Fitting a nanobody to an arginine-rich protein surface

A protein surface crowded with arginines sets a binder a particular problem. Each arginine carries a positive charge on a long, flexible side chain, and it loses favorable contact with water when a partner covers it. The partner can repay that cost with an acid, which offers the opposite charge, or with a flat aromatic ring, which can lie against the arginine's flat end. The site considered here adds complications: a few acids sit among the arginines, and short strands expose greasy valine and leucine. A binder therefore has to place charge, polarity and bulk with some care.

The target is a bacterial Rieske domain-containing protein; Rieske domains typically hold an iron-sulfur cluster. The binder is a nanobody, a single antibody domain that makes contact mostly through three loops, CDR1, CDR2 and CDR3. Everything below, structures and outcomes alike, was computed by a structural model and never measured, so read each effect as likely but unverified. Residues are numbered sequentially along each chain as shown.

Target sequence: MGARCSAAAVRWDAGASADVPERGRLVVDAGETSVGIFRIDGALHAYENRCAHAGGPICQGLMVPRVVELLDERRAIIGSAFDETDLNIACPWHGAEYSIRTGRHAGKPAIALRRIPVEEVGGRIYVIA
Starting nanobody: QVKLEESGGGLVQAGGSLRLSCAASGSISSIEYVGWFRQAPGKEREFVADISWKSGRPYYADSVKGRFTIYRDNYKNTVYLQMNSLKPEDTAVYYCNALTWTSPDDYWGQGTQVTVSS

Co-folded model of the target and the binder:
Amino acid sequence: MGARCSAAAVRWDAGASADVPERGRLVVDAGETSVGIFRIDGALHAYENRCAHAGGPICQGLMVPRVVELLDERRAIIGSAFDETDLNIACPWHGAEYSIRTGRHAGKPAIALRRIPVEEVGGRIYVIA
Amino acid sequence: QVKLEESGGGLVQAGGSLRLSCAASGSISSIEYVGWFRQAPGKEREFVADISWKSGRPYYADSVKGRFTIYRDNYKNTVYLQMNSLKPEDTAVYYCNALTWTSPDDYWGQGTQVTVSS
């Protein structure tokens, strides 16, 4: 549907492992596809740099902890906190947030960034796009 | 390809417990996360919990934290969702989901019904 039917995926050398430190990112071109690469909890995650909302450059957005609601004993909202265990990326155009580890929209997980397969071999990073 | 088969759904009274199982087969070495989504009639499918295949680290939706526990048997290719203190609002079809590092696509099970009666 979104991919070209006849085009084969290509393995692109995206750079050194050291270019993407923990909670870091790297944005590269893999042919016609702009790809953002993130490291979270030691693992690489890669996505097309195209927000599912309006197509903005999501992978250049702000990395933020997920916001959680604080509740009292009656379950009324009394404030907010940050969940450092699940980082989001916020689209610079309209602020839509997506989980960095899964690419899913923070509020509607059926909406997601296009996931790009990523490998780390011999100190190098490769994406398949 | 990854195939997912759910089991363990059923009918339970509010306050009760159920344990769901999701058995994974196929290209399991490529799995990053396995977890659960749920969909109640007339509602959008929502995230419940998942677990990192490599590290075993769990993640939960806010609505289930403290009541549900996700875990993996290290010797089996099976992920479990222990659901305690069940509420009528937990009634839904629960779908196992897997993400892999080798494919942009999600893998889904066929779903298992959980019904919580008041």
């Amino acid at each position: 549907m979104g991919a070209r039917c006849s085009a084969a995926a290509v393995r692109w050398d995206a750079g050194a492992s050291a270019d993407v430190p923990e909670r870091g990112r790297l944005v590269v071109d893999a042919g016609e596809t702009s790809v953002g690469i993130f490291r979270i909890d030691g693992a690489l995650h890669a996505y097309e740099n195209r927000c599912a909302h309006a197509g903005g450059p999501i992978c250049q957005g702000l990395m933020v902890p997920r916001v959680v609601e604080l509740l009292d004993e009656r379950r009324a909202i009394i404030g907010s906190a940050f969940d450092e265990t699940d980082l989001n990326i916020a689209c610079p155009w309209h602020g839509a947030e997506y989980s960095i580890r899964t690419g899913r929209h923070a509020g509607k997980p059926a909406i997601a960034l296009r996931r790009i397969p990523v490998e780390e071999v011999g100190g190098r990073i490769y994406v398949i796009a | 390809q990854v195939k997912l088969e759910e089991s363990g759904g059923g009918l339970v009274q509010a306050g009760g417990s159920l344990r769901l199982s999701c058995a994974a087969s196929g290209s399991i070495s490529s799995i990053e996360y396995v977890g659960w989504f749920r969909q109640a009639p007339g509602k959008e499918r929502e995230f419940v919990a998942d677990i990192s295949w490599k590290s075993g680290r769990p993640y939960y939706a806010d609505s289930v934290k403290g009541r549900f526990t996700i875990y993996r048997d290290n010797y089996k290719n099976t992920v479990y969702l222990q659901m305690n203190s069940l509420k009528p609002e937990d009634t839904a079809v629960y779908y196992c989901n897997a993400l892999t590092w080798t494919s942009p696509d999600d893998y889904w099970g066929q779903g298992t019904q959980v019904t919580v009666s008041s």

In the starting model, three binder acids faced target arginines: E32 in CDR1 paired with R115, D50 in CDR2 with R101, and D106 in CDR3 with R104. Y33 and Y59 lay against R101, and L99 sat among T102, R104 and R115. R57 reached the target's D41 and T85. In each round an edit was made to the best design so far, the current lead, and was kept only if the result was predicted to be better.

The first round's edit was W101S, in CDR3. W101 rested against the target's E119. The edit was predicted to strengthen binding, and W101S became part of the current lead. S101 made only light contact with R115, P117 and V118. A plausible reason is that a large, greasy ring gained little beside a charged glutamate, so a small polar residue cost less there.

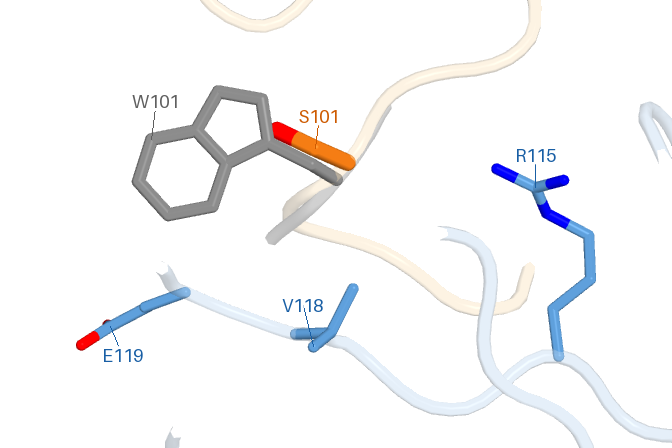
W101S, with the old side chain in gray, the new one in orange and the target's R115, V118 and E119 in blue. Dashes in these pictures mark polar contacts in a single prediction; the description keeps to bonds found in a majority of the models.

Next came D106G, near the end of CDR3. D106 formed a salt bridge with the target's R104. With glycine there, the design was far less likely to bind, by the model, and the lead stayed as it was. No reliable placement of the nanobody emerged, so there were no new contacts to read. Glycine has no side chain and cannot replace the lost negative charge, which probably mattered beside an arginine.

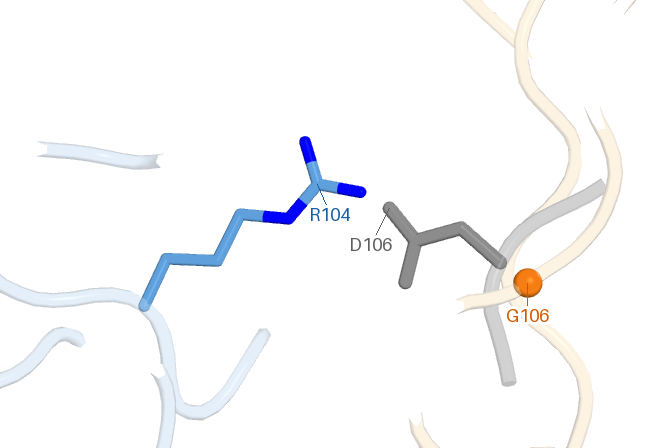
D106G beside the target's R104.

The edit L99K put a charge in the middle of CDR3. L99 was nestled against the target's T102, R104 and R115. The model predicted a severe weakening of binding, and the edit was dropped. Again the nanobody could not be placed with confidence. Lysine is positive, and so are two of the three residues that L99 touched, so repulsion is the likely cause.

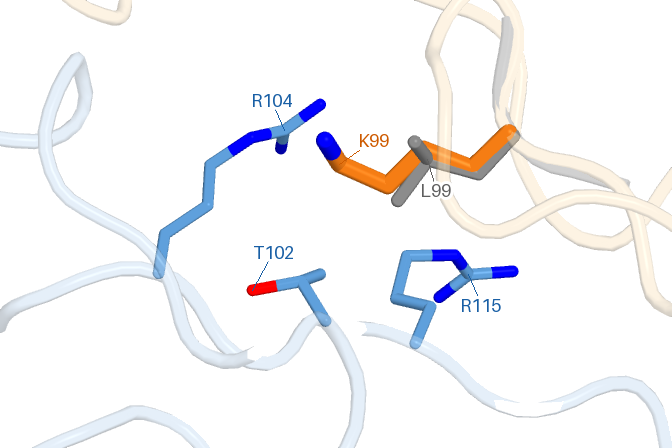
L99K, laid onto the earlier design's pose, with the target's T102, R104 and R115.

The same position was then changed to another greasy residue, L99V. The leucine's neighbors were still T102, R104 and R115. This edit, too, was predicted to weaken binding greatly, and the lead did not change. The model gave no trustworthy pose. Valine keeps the greasy character but is smaller than leucine, so it may have filled the space poorly.

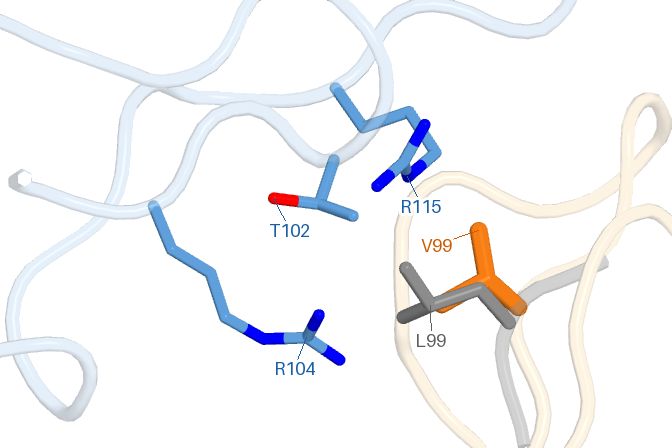
L99V beside the target's T102, R104 and R115.

In CDR2, the edit was Y59V. Y59 lay against the target's D86 and R101. By the model, the edited design was much less likely to bind, and Y59 was retained. Here as well, the predicted position of the nanobody was too uncertain to interpret. Valine has neither the ring nor the reach of tyrosine, which would leave R101 poorly covered.

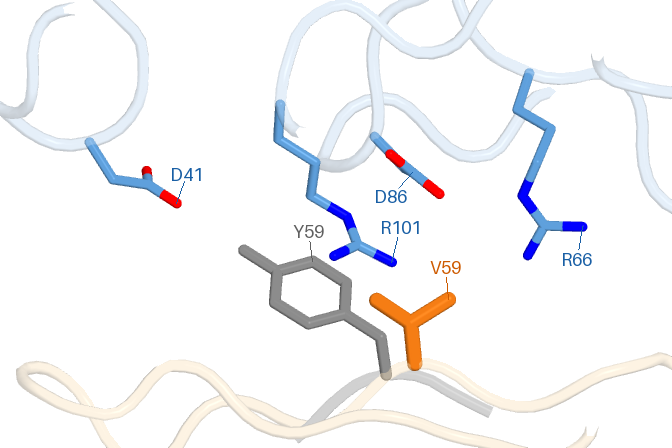
Y59V near the target's D41, R66, D86 and R101.

Y33L exchanged an aromatic residue in CDR1 for a greasy, non-aromatic one. Y33 was stacked against the target's R101. Binding was predicted to weaken, and the edit was not kept. L33 made only slight contact with R101 and T102, and R57, elsewhere on the binder, lost its hydrogen bonds to T85. Leucine has no flat ring to set against an arginine, which may account for part of the loss.

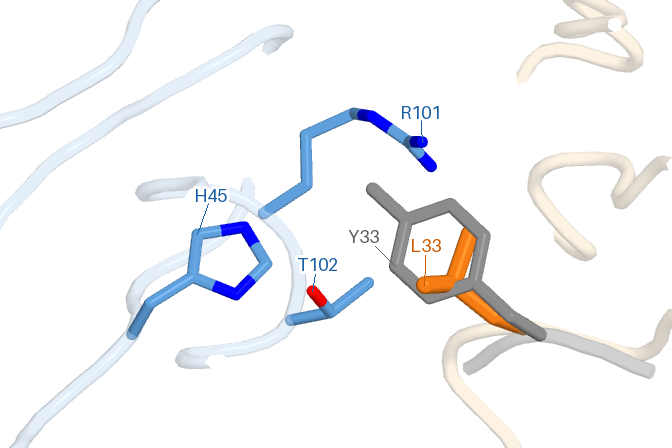
Y33L near the target's H45, R101 and T102.

L99F returned to the center of CDR3 with a larger side chain. L99 still touched T102, R104 and R115 of the target. The result was less likely to bind, by the model, and leucine stayed. The whole nanobody shifted. F99 met H45, T102 and R115, and new hydrogen bonds appeared from Y33 to H45, from S55 to D41 and between the backbones of S101 and V118. In exchange, F37 left P109, R57 lost its salt bridge with D41, and N97 lost its hydrogen bond to R104. Phenylalanine's bulk probably forced the shift.

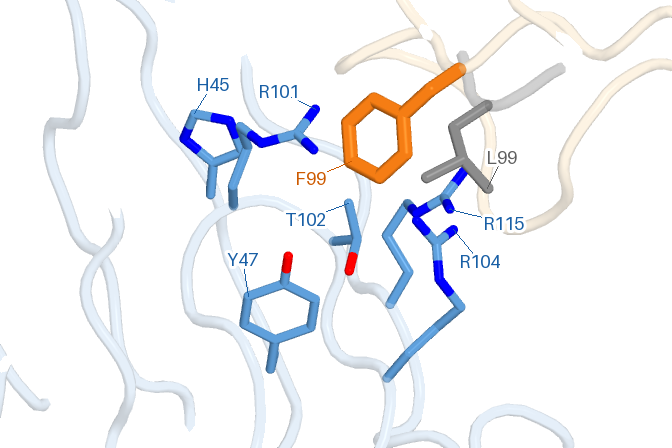
L99F with the target's H45, Y47, R101, T102, R104 and R115.

The next round made a second change at position 101, S101D. S101 had light contact with the target's R115, P117 and V118. One might think an acid would suit a spot so close to R115. The model, however, predicted far weaker binding, and serine remained. It found no dependable pose, so the contacts cannot say why.

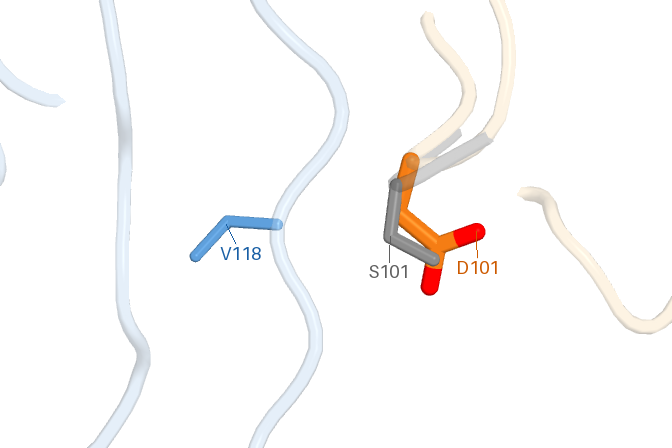
S101D near the target's V118.

R57K, in CDR2, swapped one positive residue for another. R57 formed a salt bridge with the target's D41 and hydrogen bonds to both the backbone and the side chain of T85. The edit was predicted to strengthen binding, and K57 joined the current lead. Lysine kept the salt bridge and the bond to the T85 backbone but gave up the one to the T85 side chain. The contact list therefore shows a loss and does not explain the improvement.

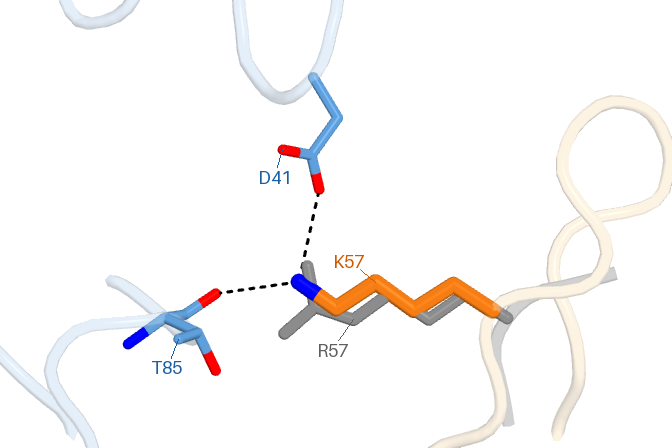
R57K with the target's D41 and T85.

At position 59 the edit was now Y59W, one aromatic for another. Y59 made a hydrogen bond to the target's D41 and lay against D86 and R101. The model saw practically no change in binding, and the lead kept its tyrosine. W59 still covered D86 and R101, but the bond to D41 was gone, as was K57's bond to the T85 backbone. The retained aromatic surface may have made up for the lost polar contacts.

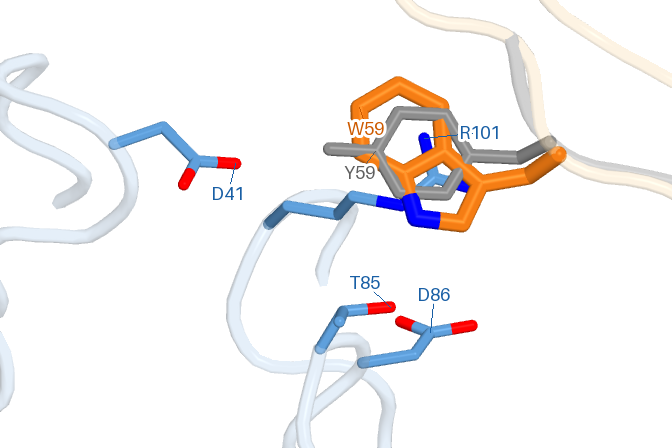
Y59W with the target's D41, T85, D86 and R101.

L99I tested leucine's close relative, equal in size but branched differently. L99 touched T102, R104 and R115 as before. Predicted binding was essentially level with the lead, so the edit was not carried forward. I99 kept T102 and R115 but lost R104, while Y33 came away from H45 and Y59 lost its hydrogen bond to D41. Equal size and greasiness probably explain why so little changed overall.

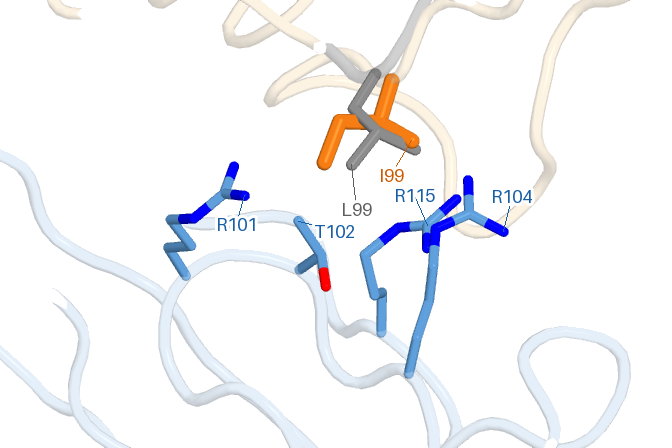
L99I with the target's R101, T102, R104 and R115.

In CDR1, E32Q replaced an acid with its neutral counterpart. E32 held a salt bridge with the target's R115. The edited design was more likely to bind, by the model, and Q32 entered the current lead. Q32 made a hydrogen bond to the backbone of L44, and Y33 exchanged its packing against H45 for a hydrogen bond to it. Perhaps the neutral side chain was easier to strip of water than the charged one, and the new bonds made up for the lost salt bridge.

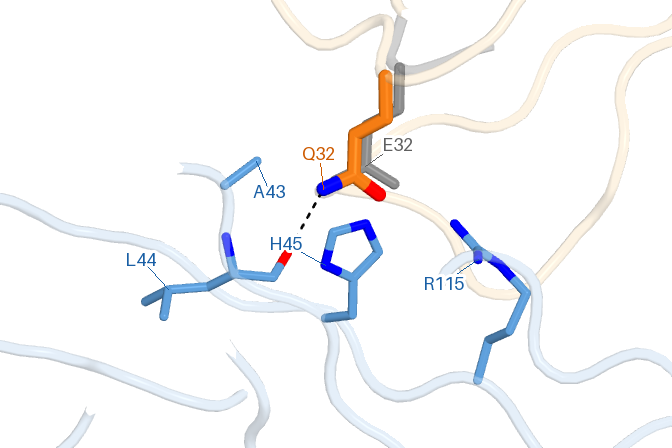
E32Q with the target's A43, L44, H45 and R115.

Y33D brought an acid to the neighboring position. Y33 now made a hydrogen bond to the target's H45 and lay against R101. Binding was predicted to weaken, and tyrosine stayed. D33 did form a salt bridge with R101, and S55 came to rest on D41, but K57 lost its bond to the T85 backbone and D62 its salt bridge with R66. The new charge pair apparently did not repay the loss of the ring and of those other contacts.

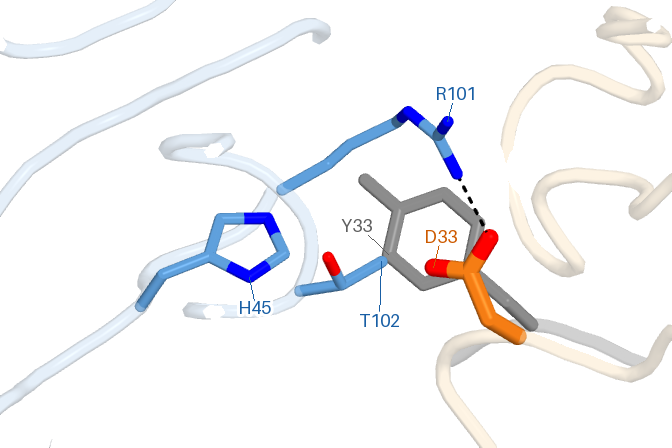
Y33D with the target's H45, R101 and T102.

Y33F was a finer test, since it removes only the tyrosine's hydroxyl group. Y33 had its hydrogen bond to H45 and its contact with R101, as before. The phenylalanine version was less likely to bind, by the model, and was set aside. F33 still lay against H45 and R101 but had no hydrogen bond to H45. The backbone of S103 gained a hydrogen bond to R115, while S101 lost its backbone pairing with V118. The missing hydroxyl is a likely contributor.

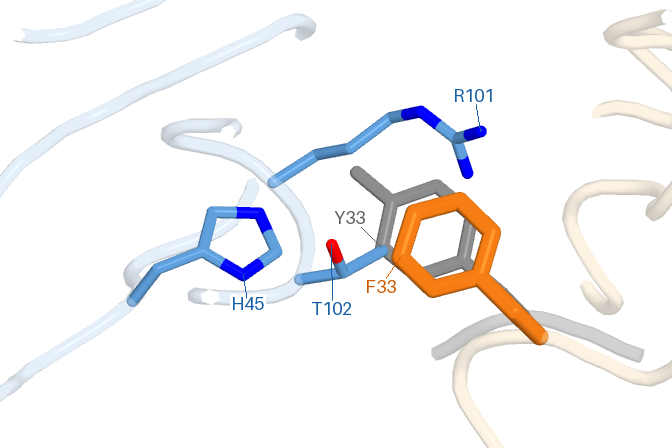
Y33F with the target's H45, R101 and T102.

S103L placed a greasy side chain in CDR3. S103 had only slight contact with the target's R115 and P117. The model predicted much weaker binding, and serine was kept. Yet L103 rested on P117, and D105 gained a salt bridge with R115; the only contact lost was P104's with P117. These contacts do not account for so large a drop.

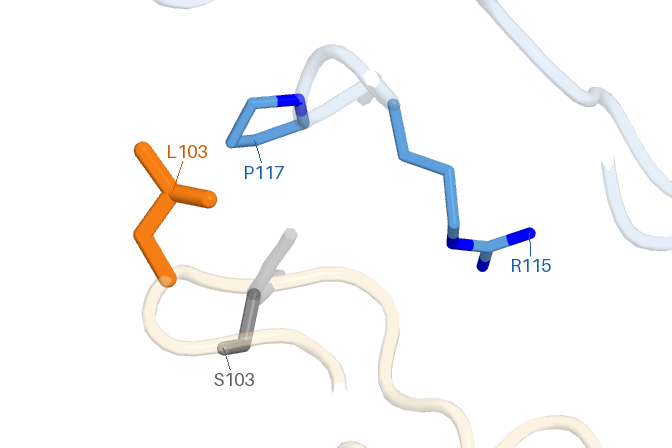
S103L with the target's R115 and P117.

D50S removed an acid from CDR2. D50 formed a salt bridge with the target's R101. The edit was predicted to weaken binding drastically, and D50 remained. The model offered no pose worth trusting. Serine is polar but uncharged, so it could not balance the arginine's charge.

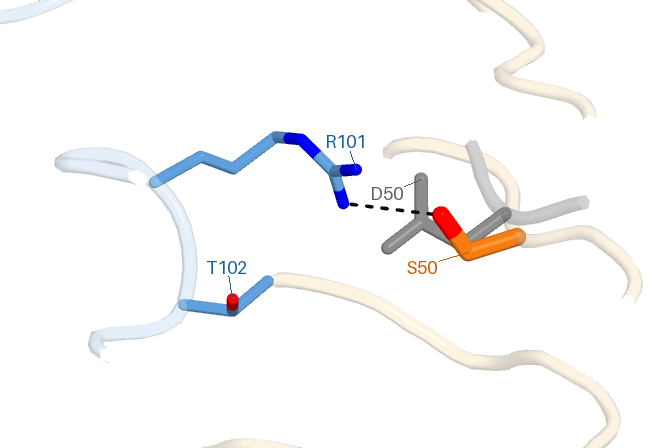
D50S with the target's R101 and T102.

N97R put a long, positive side chain in CDR3. N97 made a hydrogen bond to the target's R104. By the model, the edited design was far less likely to bind, and it was rejected. The nanobody moved: R97 made hydrogen bonds to the backbones of Q60 and G61 but sat near R25, another positive charge. F37 lost P109, L99 lost R104, and P104 lost P117. Repulsion between R97 and the arginine that N97 had bonded to may have driven the move.

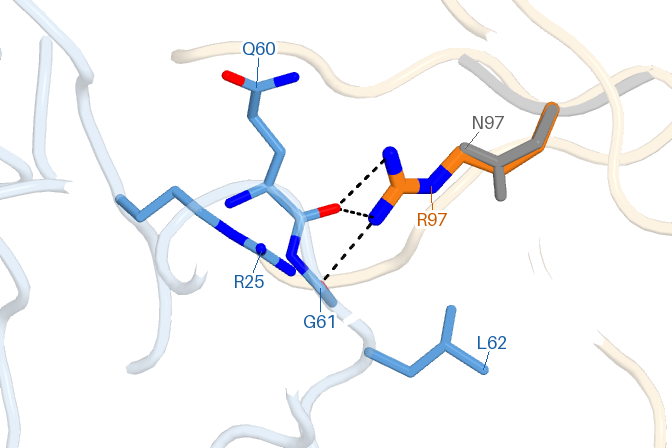
N97R, with the old binder laid onto the new pose, and the target's R25, Q60, G61 and L62.

The best design overall was thus the lead that carried W101S, R57K and E32Q together. It was predicted to bind far more strongly than the starting nanobody.

Best design: QVKLEESGGGLVQAGGSLRLSCAASGSISSIQYVGWFRQAPGKEREFVADISWKSGKPYYADSVKGRFTIYRDNYKNTVYLQMNSLKPEDTAVYYCNALTSTSPDDYWGQGTQVTVSS

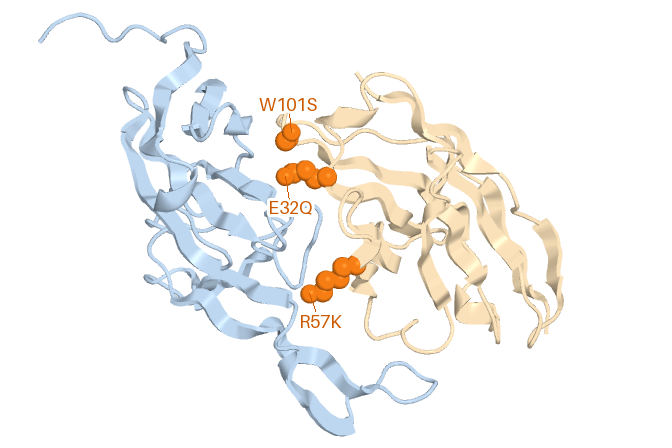
The whole complex, with the target in pale blue, the binder in pale orange and the side chains of W101S, R57K and E32Q as orange spheres.

What does this target want from a binder? The predictions favor acids facing its arginines at two positions, D50 against R101 and D106 against R104, though each was tested by a single edit. Acids are not welcome everywhere: Y33D and S101D were both predicted to weaken binding, and neutral glutamine was favored over glutamate at position 32.

Position 59 calls for a large aromatic, either tyrosine or tryptophan. Position 33 favors tyrosine itself, since leucine, aspartate and phenylalanine all fared worse. Position 99 needs a greasy side chain the size of leucine or isoleucine; valine, phenylalanine and lysine were all predicted to be worse. At position 97, asparagine is favored over arginine.

At the edge of CDR3, small and uncharged looks best: serine was preferred to tryptophan and aspartate at 101, and to leucine at 103. Position 57 suits a positive residue facing D41, with lysine ahead of arginine for reasons the contacts leave open. F37, D62, T100 and P104 also touch the target, but they were never changed, so their importance is untested. Above all, the predictions advise against adding positive charge near the target's arginines, and against judging an edit only by the contacts it gains.